# Minibinder variants against a Fusobacterium DUF3592 protein

The target is a DUF3592 domain-containing protein from Fusobacterium.

Target sequence: MGAGLVLIAVGVWLMMKKSKIEAEIYKGTIVGLTKFNRYYIVRFECDGEIVEAKTIEGGLLNSEDKVGEEIEIEYNKEQPEVCSIKGANRGYILIIAGIIFILIRAM

Starting minibinder sequence: SLVDVIYEETGDENFAREFEEMLEEARRGPGSRDERIERALRRLRRVMRRIRRRLRRRYPVFSDDFLDEILEIFEEMMFDQLEEAADQ

This is the structural model for those sequences.
Amino acid sequence: MGAGLVLIAVGVWLMMKKSKIEAEIYKGTIVGLTKFNRYYIVRFECDGEIVEAKTIEGGLLNSEDKVGEEIEIEYNKEQPEVCSIKGANRGYILIIAGIIFILIRAM
Amino acid sequence: SLVDVIYEETGDENFAREFEEMLEEARRGPGSRDERIERALRRLRRVMRRIRRRLRRRYPVFSDDFLDEILEIFEEMMFDQLEEAADQ
């Protein structure tokens, strides 16, 4: 029972943290990965200049096969070293999972 | 904690110990920082495949994509802890 509530709480916290940062959406290209393939490095144009930032979303499923693909990212100039993959709803995913855990146990 | 979530949802009695061993490997194992992290990550991948199978079996309502997204978030948070341990 507590596992579902923990996931919901973490998910809500992640959604609240993300929503406090206003970022603009850019279309960029994946040009590489960091060590251990943890983060993508994305190149895009911001204010007439070429920028490279790494994604904050890290995972062990990232793949070199994605290099060369275009993606949409959220980027805040006040945090110029990082960007976020548009549509990454990690908080929302955890909330849904937590609800399902609770509902299945209630059955 | 995520370790508690995994125990509660899978019944896996070994994950907490195995993750602590991974943290200790990252912290004090032989080799460079990168070598310690790489070994710990290989073990994390193997263990997370076991956890995936147990969650898949226990929650058949989860699509493969949904389960993979949940586990990727878990792995990211655990990877953060492994890197932090390697820097101590």

Every structure and binding outcome described here is a computational prediction, not a measurement.

## 1. Glu69 to Gln and Glu76 to Asp

Changing Glu69 to Gln and Glu76 to Asp, both in binder helix 4, is predicted to improve binding. Gln69 stays against target Ile93. The shorter Asp76 gives up target Gly58 but bridges to both Arg38 and Arg90, where glutamate reached only Arg90; binder Glu72 loses its own Arg90 salt bridge. An acid shared between the arginines may explain the gain, though neither replacement is isolated. Both enter the running best.

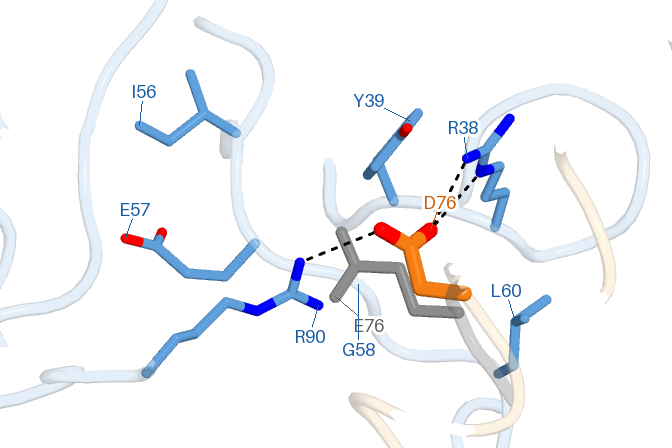
Binder Glu76 to Asp near target Arg38, Gly58 and Arg90, with the old side chain gray, the new one orange and target residues blue. Throughout, dashed lines are the polar contacts of just the one model drawn; a bond that most other predictions lack is treated as absent in the text.

## 2. Phe66 to Trp and Ile70 to Lys

With Phe66 to Trp and Ile70 to Lys in helix 4, the mutant ranks far lower. The original residues cover a nonpolar stretch of target helix at Ile93, Ile96 and Ala97. The mutant cannot be placed reliably, so its contacts are unknown. Extra bulk, a buried charge or both could be responsible.

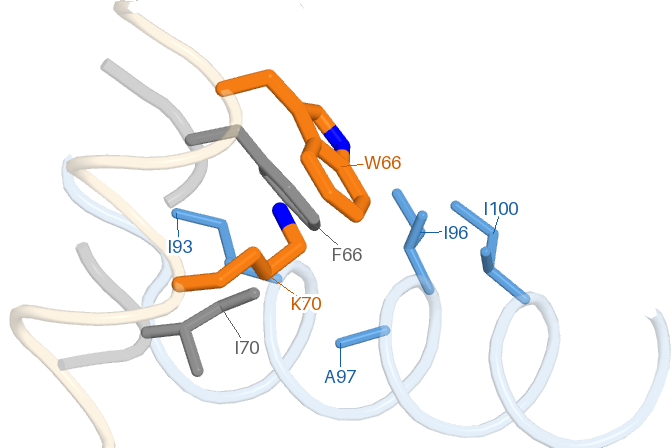
Binder Phe66 to Trp and Ile70 to Lys, with target Ile93, Ile96, Ala97 and Ile100.

## 3. Glu83 to Gln

Glu83 to Gln, late in helix 4, leaves predicted affinity about the same. The neutral amide loses the salt bridge to target Arg38 and finds no lasting contact. Binder Asp76 and Asp80 also pair with that arginine, which may make this acid dispensable. The running best keeps Glu83.

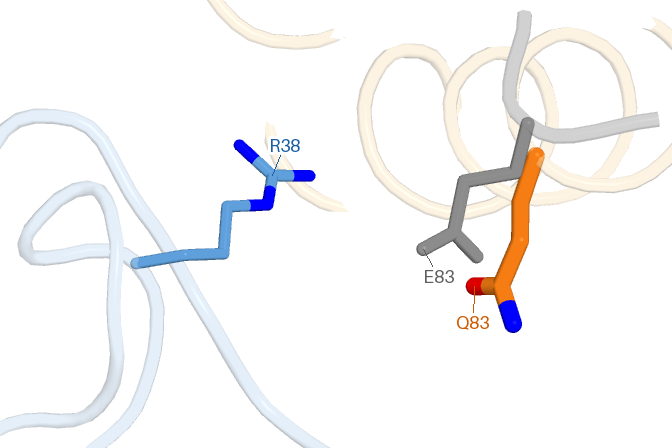
Binder Glu83 to Gln beside target Arg38.

## 4. Ile70 to Leu

Ile70 to Leu in helix 4 is predicted to stabilize the complex greatly. Leucine keeps target Ala97 and also reaches Ile93. Nearby, binder Leu55, Val61 and Phe62 gain contacts with target Phe101, Ile100 and Ala97, respectively. Moving the side-chain branch one carbon outward seems to let this whole nonpolar patch settle more closely, and leucine generally suits helices well. Leu70 is carried forward.

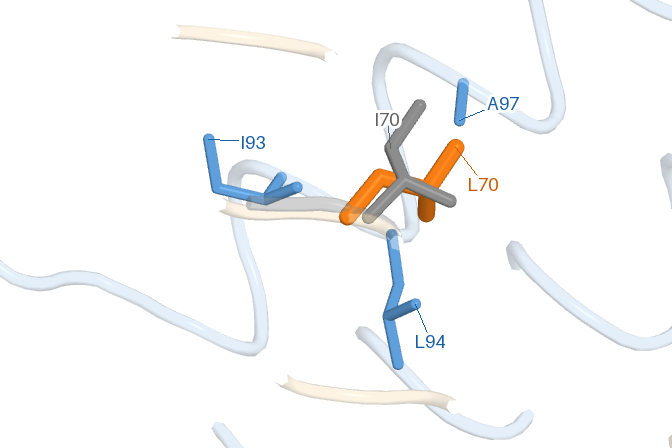
Binder Ile70 to Leu, with target Ile93, Leu94 and Ala97.

## 5. Phe74 to Trp

The mutant carrying Phe74 to Trp in helix 4 ranks about level with the running best. Tryptophan retains target Leu7 and extends to Phe101, while binder Glu38 loses touch with target Phe36. There appears to be room for a larger ring but no net benefit, and Phe74 stays.

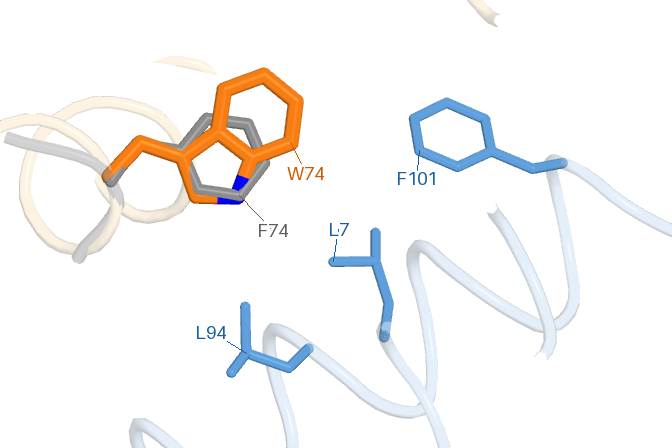
Binder Phe74 to Trp among target Leu7, Leu94 and Phe101.

## 6. Glu72 to Met and Asp76 to Asn

Together, Glu72 to Met and Asp76 to Asn in helix 4 make little difference to predicted binding. Position 72 shifts from target Gly59 to Leu61. Asn76 trades its salt bridges for hydrogen bonds to target Arg38, and binder Leu44 and Phe79 gain target Leu60. New packing may offset the lost charge pairing. Neither replacement is kept.

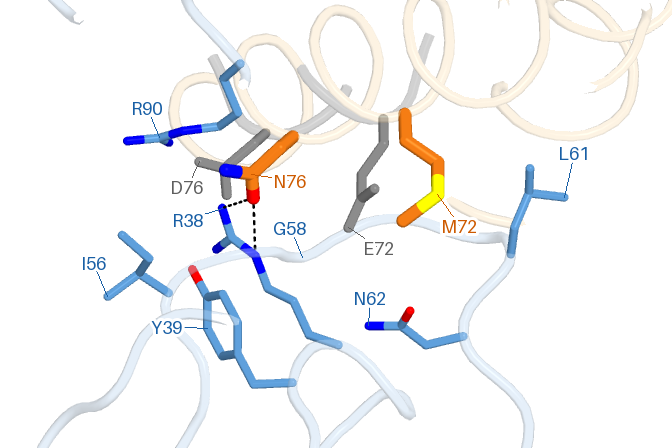
Binder Glu72 to Met and Asp76 to Asn, with target Arg38, Gly58, Leu61 and Arg90.

## 7. Tyr59 to Pro

Tyr59 to Pro, in the loop between binder helices 3 and 4, is predicted to impair binding. Tyrosine lies across target Ile100, Phe101 and Ile104, whereas proline makes no persistent contact. Uncovering that hydrophobic surface is the likely cost, and proline may also constrain the loop. Tyr59 is retained.

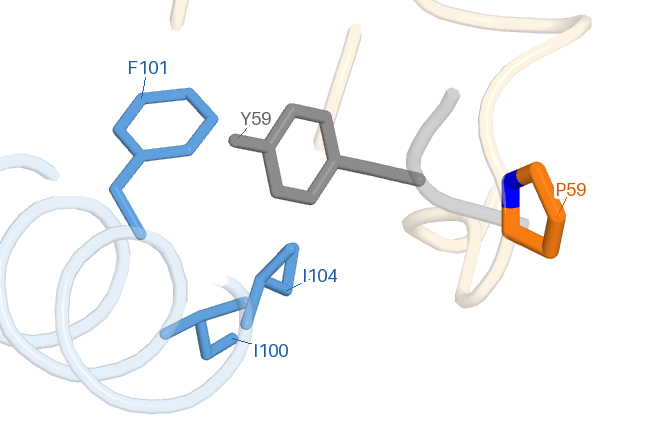
Binder Tyr59 to Pro beside target Ile100, Phe101 and Ile104.

## 8. Asp34 to Ile

Predicted affinity is essentially unchanged by Asp34 to Ile in helix 3. Isoleucine rests against target Lys35 and Phe36 as aspartate does, but cannot form the salt bridge to Lys35. That charge pair seems inessential, or nonpolar contact makes up for it. The running best stands.

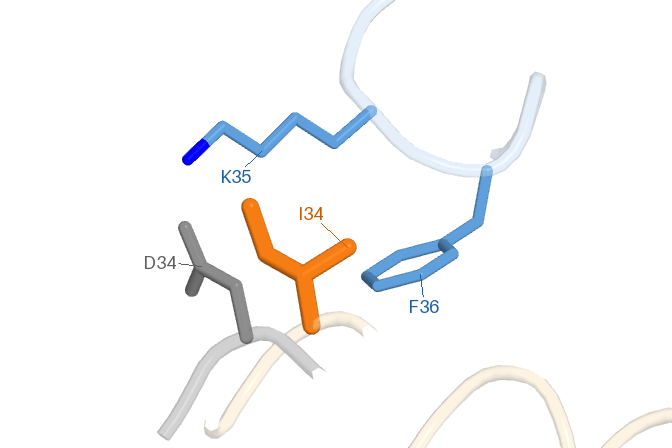
Binder Asp34 to Ile, with target Lys35 and Phe36.

## 9. Phe62 to Trp

With Phe62 to Trp in the loop before helix 4, the mutant is predicted to bind worse. Tryptophan keeps target Ala97 and Ile100 but loses Phe101. Binder Leu55 and Val61 also lose the contacts that arrived with Leu70. The larger ring probably disturbs a closely fitted patch, and Phe62 stays.

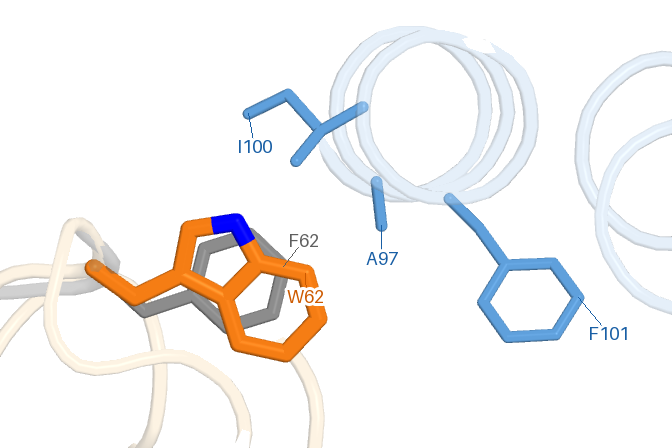
Binder Phe62 to Trp near target Ala97, Ile100 and Phe101.

## 10. Asp68 to Met

Asp68 to Met in helix 4 leaves the ranking about where it is. Aspartate has no regular partner here, while methionine reaches target Leu61. Meanwhile, binder Glu38 loses target Phe36 and binder Tyr59 loses target Ile100. The gain and losses may cancel, and the replacement is not adopted.

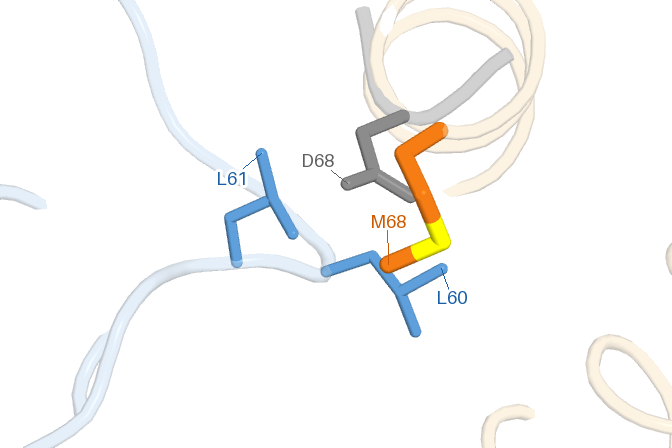
Binder Asp68 to Met, with target Leu60 and Leu61.

## 11. Gln69 to Met and Asp76 to Tyr

Combining Gln69 to Met and Asp76 to Tyr in helix 4 is predicted to destabilize the complex severely. In the running best, Gln69 meets target Ile93 and Asp76 pairs with Arg38 and Arg90; the mutant yields no trustworthy binding arrangement. Since neutral Asn76 is tolerated in mutant 6, tyrosine's bulk is a likelier cause than charge loss alone, although Met69 may contribute. Both are dropped.

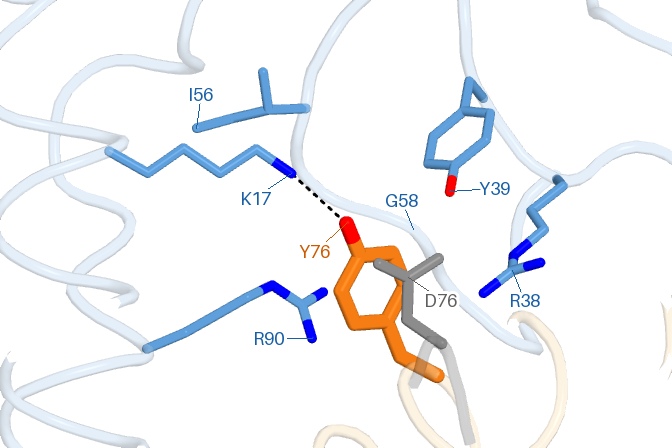
Binder Asp76 to Tyr among target Arg38, Tyr39, Gly58 and Arg90.

## 12. Phe74 to Asn

Predicted affinity is lower with Phe74 to Asn in helix 4. The small polar side chain loses target Leu7 and gains no consistent partner. Given that tryptophan is tolerated, this position appears to need a large hydrophobic group able to reach that target helix. Phe74 remains.

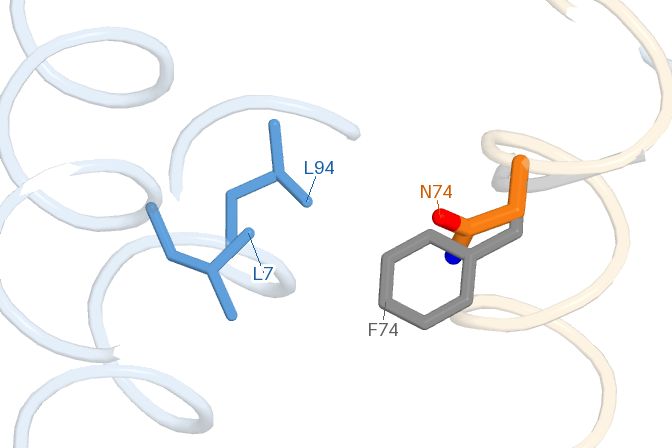
Binder Phe74 to Asn, with target Leu7 and Leu94.

## 13. Glu9 to Arg and Leu41 to Val

The mutant with Glu9 to Arg in helix 1 and Leu41 to Val in helix 3 ranks lower. Arg9 hydrogen-bonds to the target backbone at Phe101 and Ile104, but forfeits Ala3 and the Arg105 salt bridge. The shorter Val41 loses target Phe36 and only grazes Leu60. Either charge reversal or lost packing could account for the decline, and neither replacement is kept.

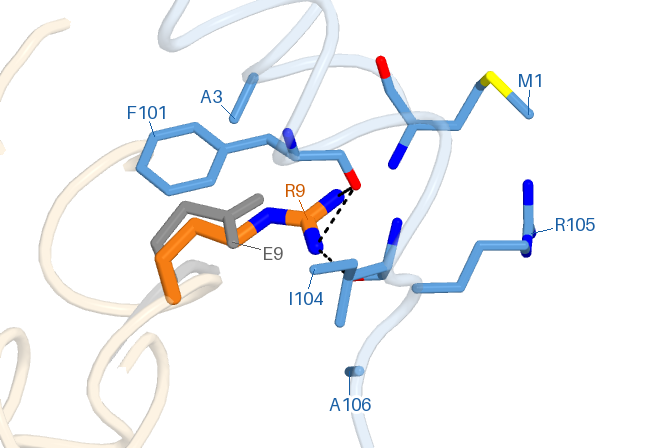
Binder Glu9 to Arg near target Ala3, Phe101, Ile104 and Arg105.

## 14. Glu8 to Asp and Gln69 to Leu

Glu8 to Asp in helix 1, paired with Gln69 to Leu in helix 4, is predicted to impair binding. Asp8 keeps its backbone hydrogen bond to target Arg105 but loses both packing and hydrogen bonding with Ala3. Leu69 still meets target Ile93. The contacts point toward the shortened acid, though its effect is not isolated. The running best is unchanged.

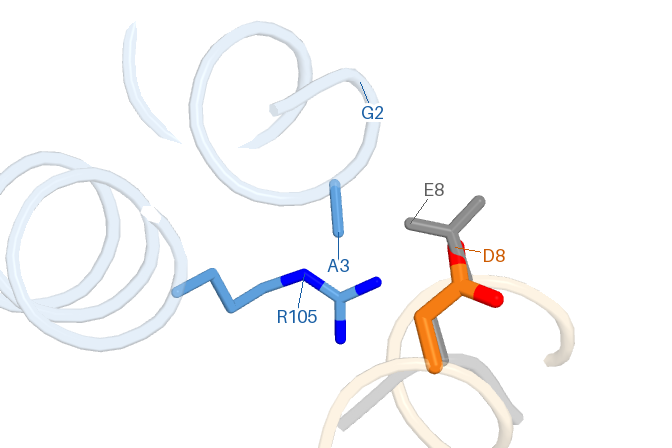
Binder Glu8 to Asp, with target Gly2, Ala3 and Arg105.

## 15. Arg45 to Thr and Phe62 to Lys

With Arg45 to Thr in helix 3 and Phe62 to Lys in the following loop, predicted affinity is much lower. Thr45 touches target Leu60 in place of arginine's hydrogen bond to the Phe36 backbone. Lys62 abandons target Ala97, Ile100 and Phe101, a nonpolar surface with little to offer a charge. Both losses may matter, and the pair is discarded.

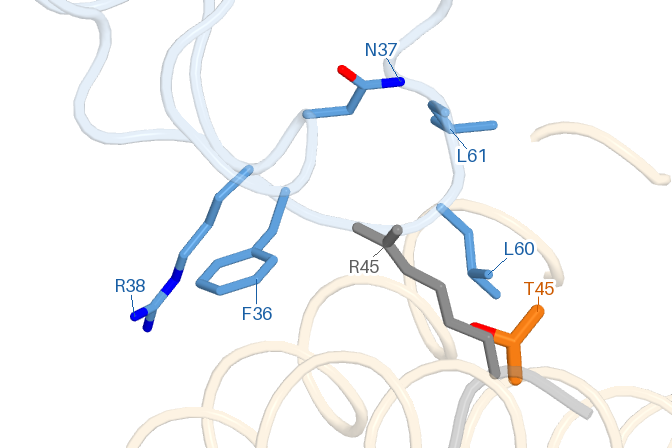
Binder Arg45 to Thr among target Phe36, Arg38, Leu60 and Leu61.

## 16. Phe62 to His and Leu71 to Ala

The mutant combining Phe62 to His in the loop with Leu71 to Ala in helix 4 is predicted to bind worse. His62 holds target Ile100 but loses Ala97 and Phe101, and binder Leu55 and Val61 again disengage. Ala71 loses only a marginal contact with target Leu60. The smaller, more polar ring is a plausible cause, but trimming Leu71 could also affect the binder's own packing. Neither is retained.

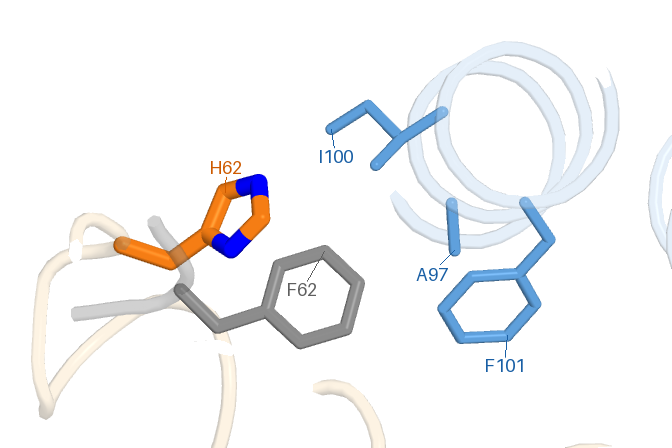
Binder Phe62 to His, with target Ala97, Ile100 and Phe101.

## 17. Glu72 to Asp and Glu75 to Ala

Glu72 to Asp and Glu75 to Ala in helix 4 are together predicted to stabilize the complex. Asp72 keeps target Gly59 and adds hydrogen bonds to Asn62 and the Leu61 backbone. Ala75 touches target Leu61 as well as Leu60. Binder Met48, Asp68 and Phe79 gain target Leu61, Asn62 and Leu60, respectively. Shorter side chains seem to let this target loop draw closer, though their separate contributions are unknown. Both join the running best.

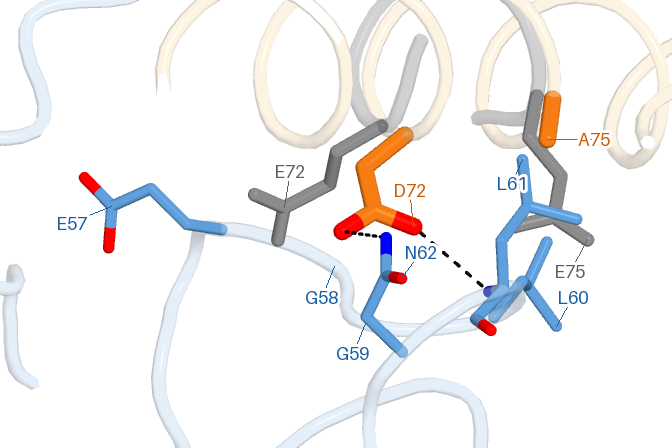
Binder Glu72 to Asp and Glu75 to Ala beside target Gly59, Leu60, Leu61 and Asn62.

## 18. Phe66 to Trp and Ile73 to Tyr

Changing Phe66 to Trp and Ile73 to Tyr in helix 4 gives a mutant that ranks far lower. Trp66 exchanges target Ala97 for Tyr92, and Tyr73 exchanges target Ile93 for Leu14. These shifts alone do not explain so large a drop, though the bigger rings may fit poorly between the helices. Trp66 also appears in mutant 2 but is never tested alone. The pair is set aside.

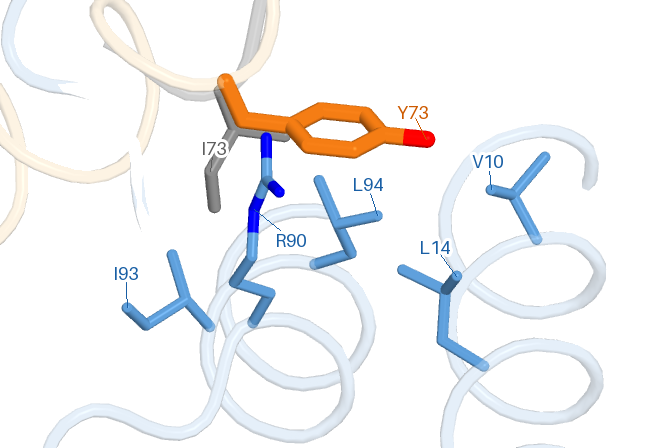
Binder Ile73 to Tyr, with target Leu14, Arg90, Ile93 and Leu94.

## 19. Glu9 to Phe

Glu9 to Phe in helix 1 is predicted to destabilize the complex. The ring keeps target Ala3 and Phe101 and adds Leu7, but the Arg105 salt bridge disappears, as does binder Glu8's hydrogen bond to that residue. Binder Leu55 and Phe62 also lose target Phe101. Together with mutant 13, this suggests that an acid suits the position, and Glu9 stays.

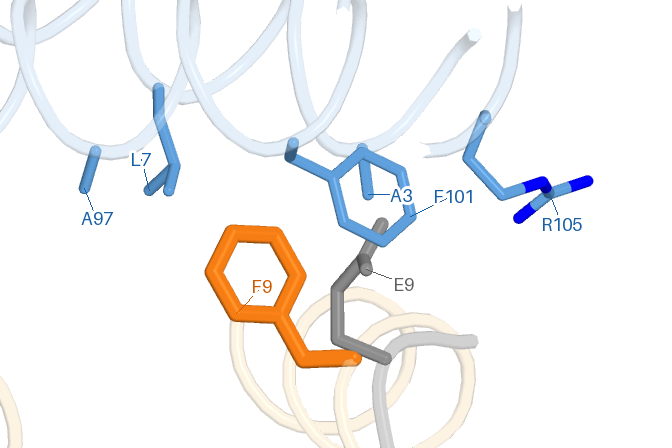
Binder Glu9 to Phe near target Ala3, Leu7, Phe101 and Arg105.

## The final design and what the target favors

The overall best is mutant 17, which ranks far higher than the start and has a confidently predicted interface. It carries Glu69 to Gln, Ile70 to Leu, Glu72 to Asp, Glu75 to Ala and Glu76 to Asp, all in helix 4.

Final sequence: SLVDVIYEETGDENFAREFEEMLEEARRGPGSRDERIERALRRLRRVMRRIRRRLRRRYPVFSDDFLDQLLDIFADMMFDQLEEAADQ

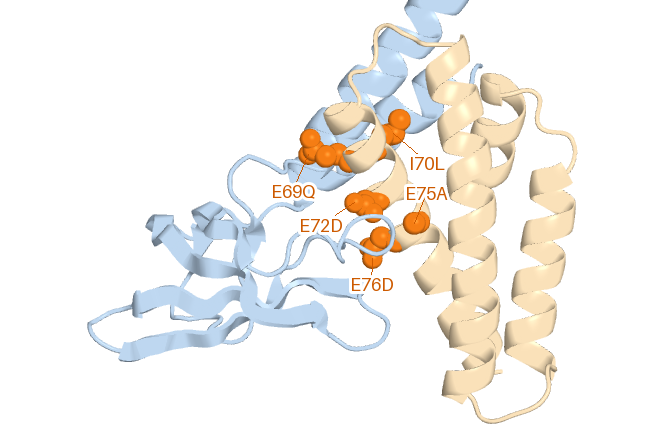
The final complex, with the target pale blue, the binder pale orange and side chains that differ from the start as orange spheres.

The predictions favor closely fitted hydrophobic side chains along the target helix from Ile93 to Ile104, supplied by binder Tyr59, Phe62, Phe66, Leu70 and Ile73. Shape matters here: leucine ranks far above isoleucine at 70, and phenylalanine above tryptophan at 62. Binder position 74 accepts either of those aromatic rings against target Leu7.

Beside the target loop from Gly59 to Asn62, the favored binder pair is short: a hydrogen-bonding Asp72 with a small nonpolar Ala75. Binder Leu41, Arg45 and Phe79 link this region to target Phe36, though their individual importance is untested.

Among polar contacts, the predictions favor keeping binder Glu8 and Glu9 near target Ala3 and Arg105, and a compact polar residue at binder position 76 near target Arg38. The salt bridges from binder Asp34 and Glu83 each appear dispensable.

The predictions argue against proline at binder position 59, tryptophan at 62, asparagine at 74 and losing the acid at 9. On the less direct evidence of paired replacements, they also disfavor lysine or histidine in the hydrophobic patch and larger rings at 66, 73 and 76.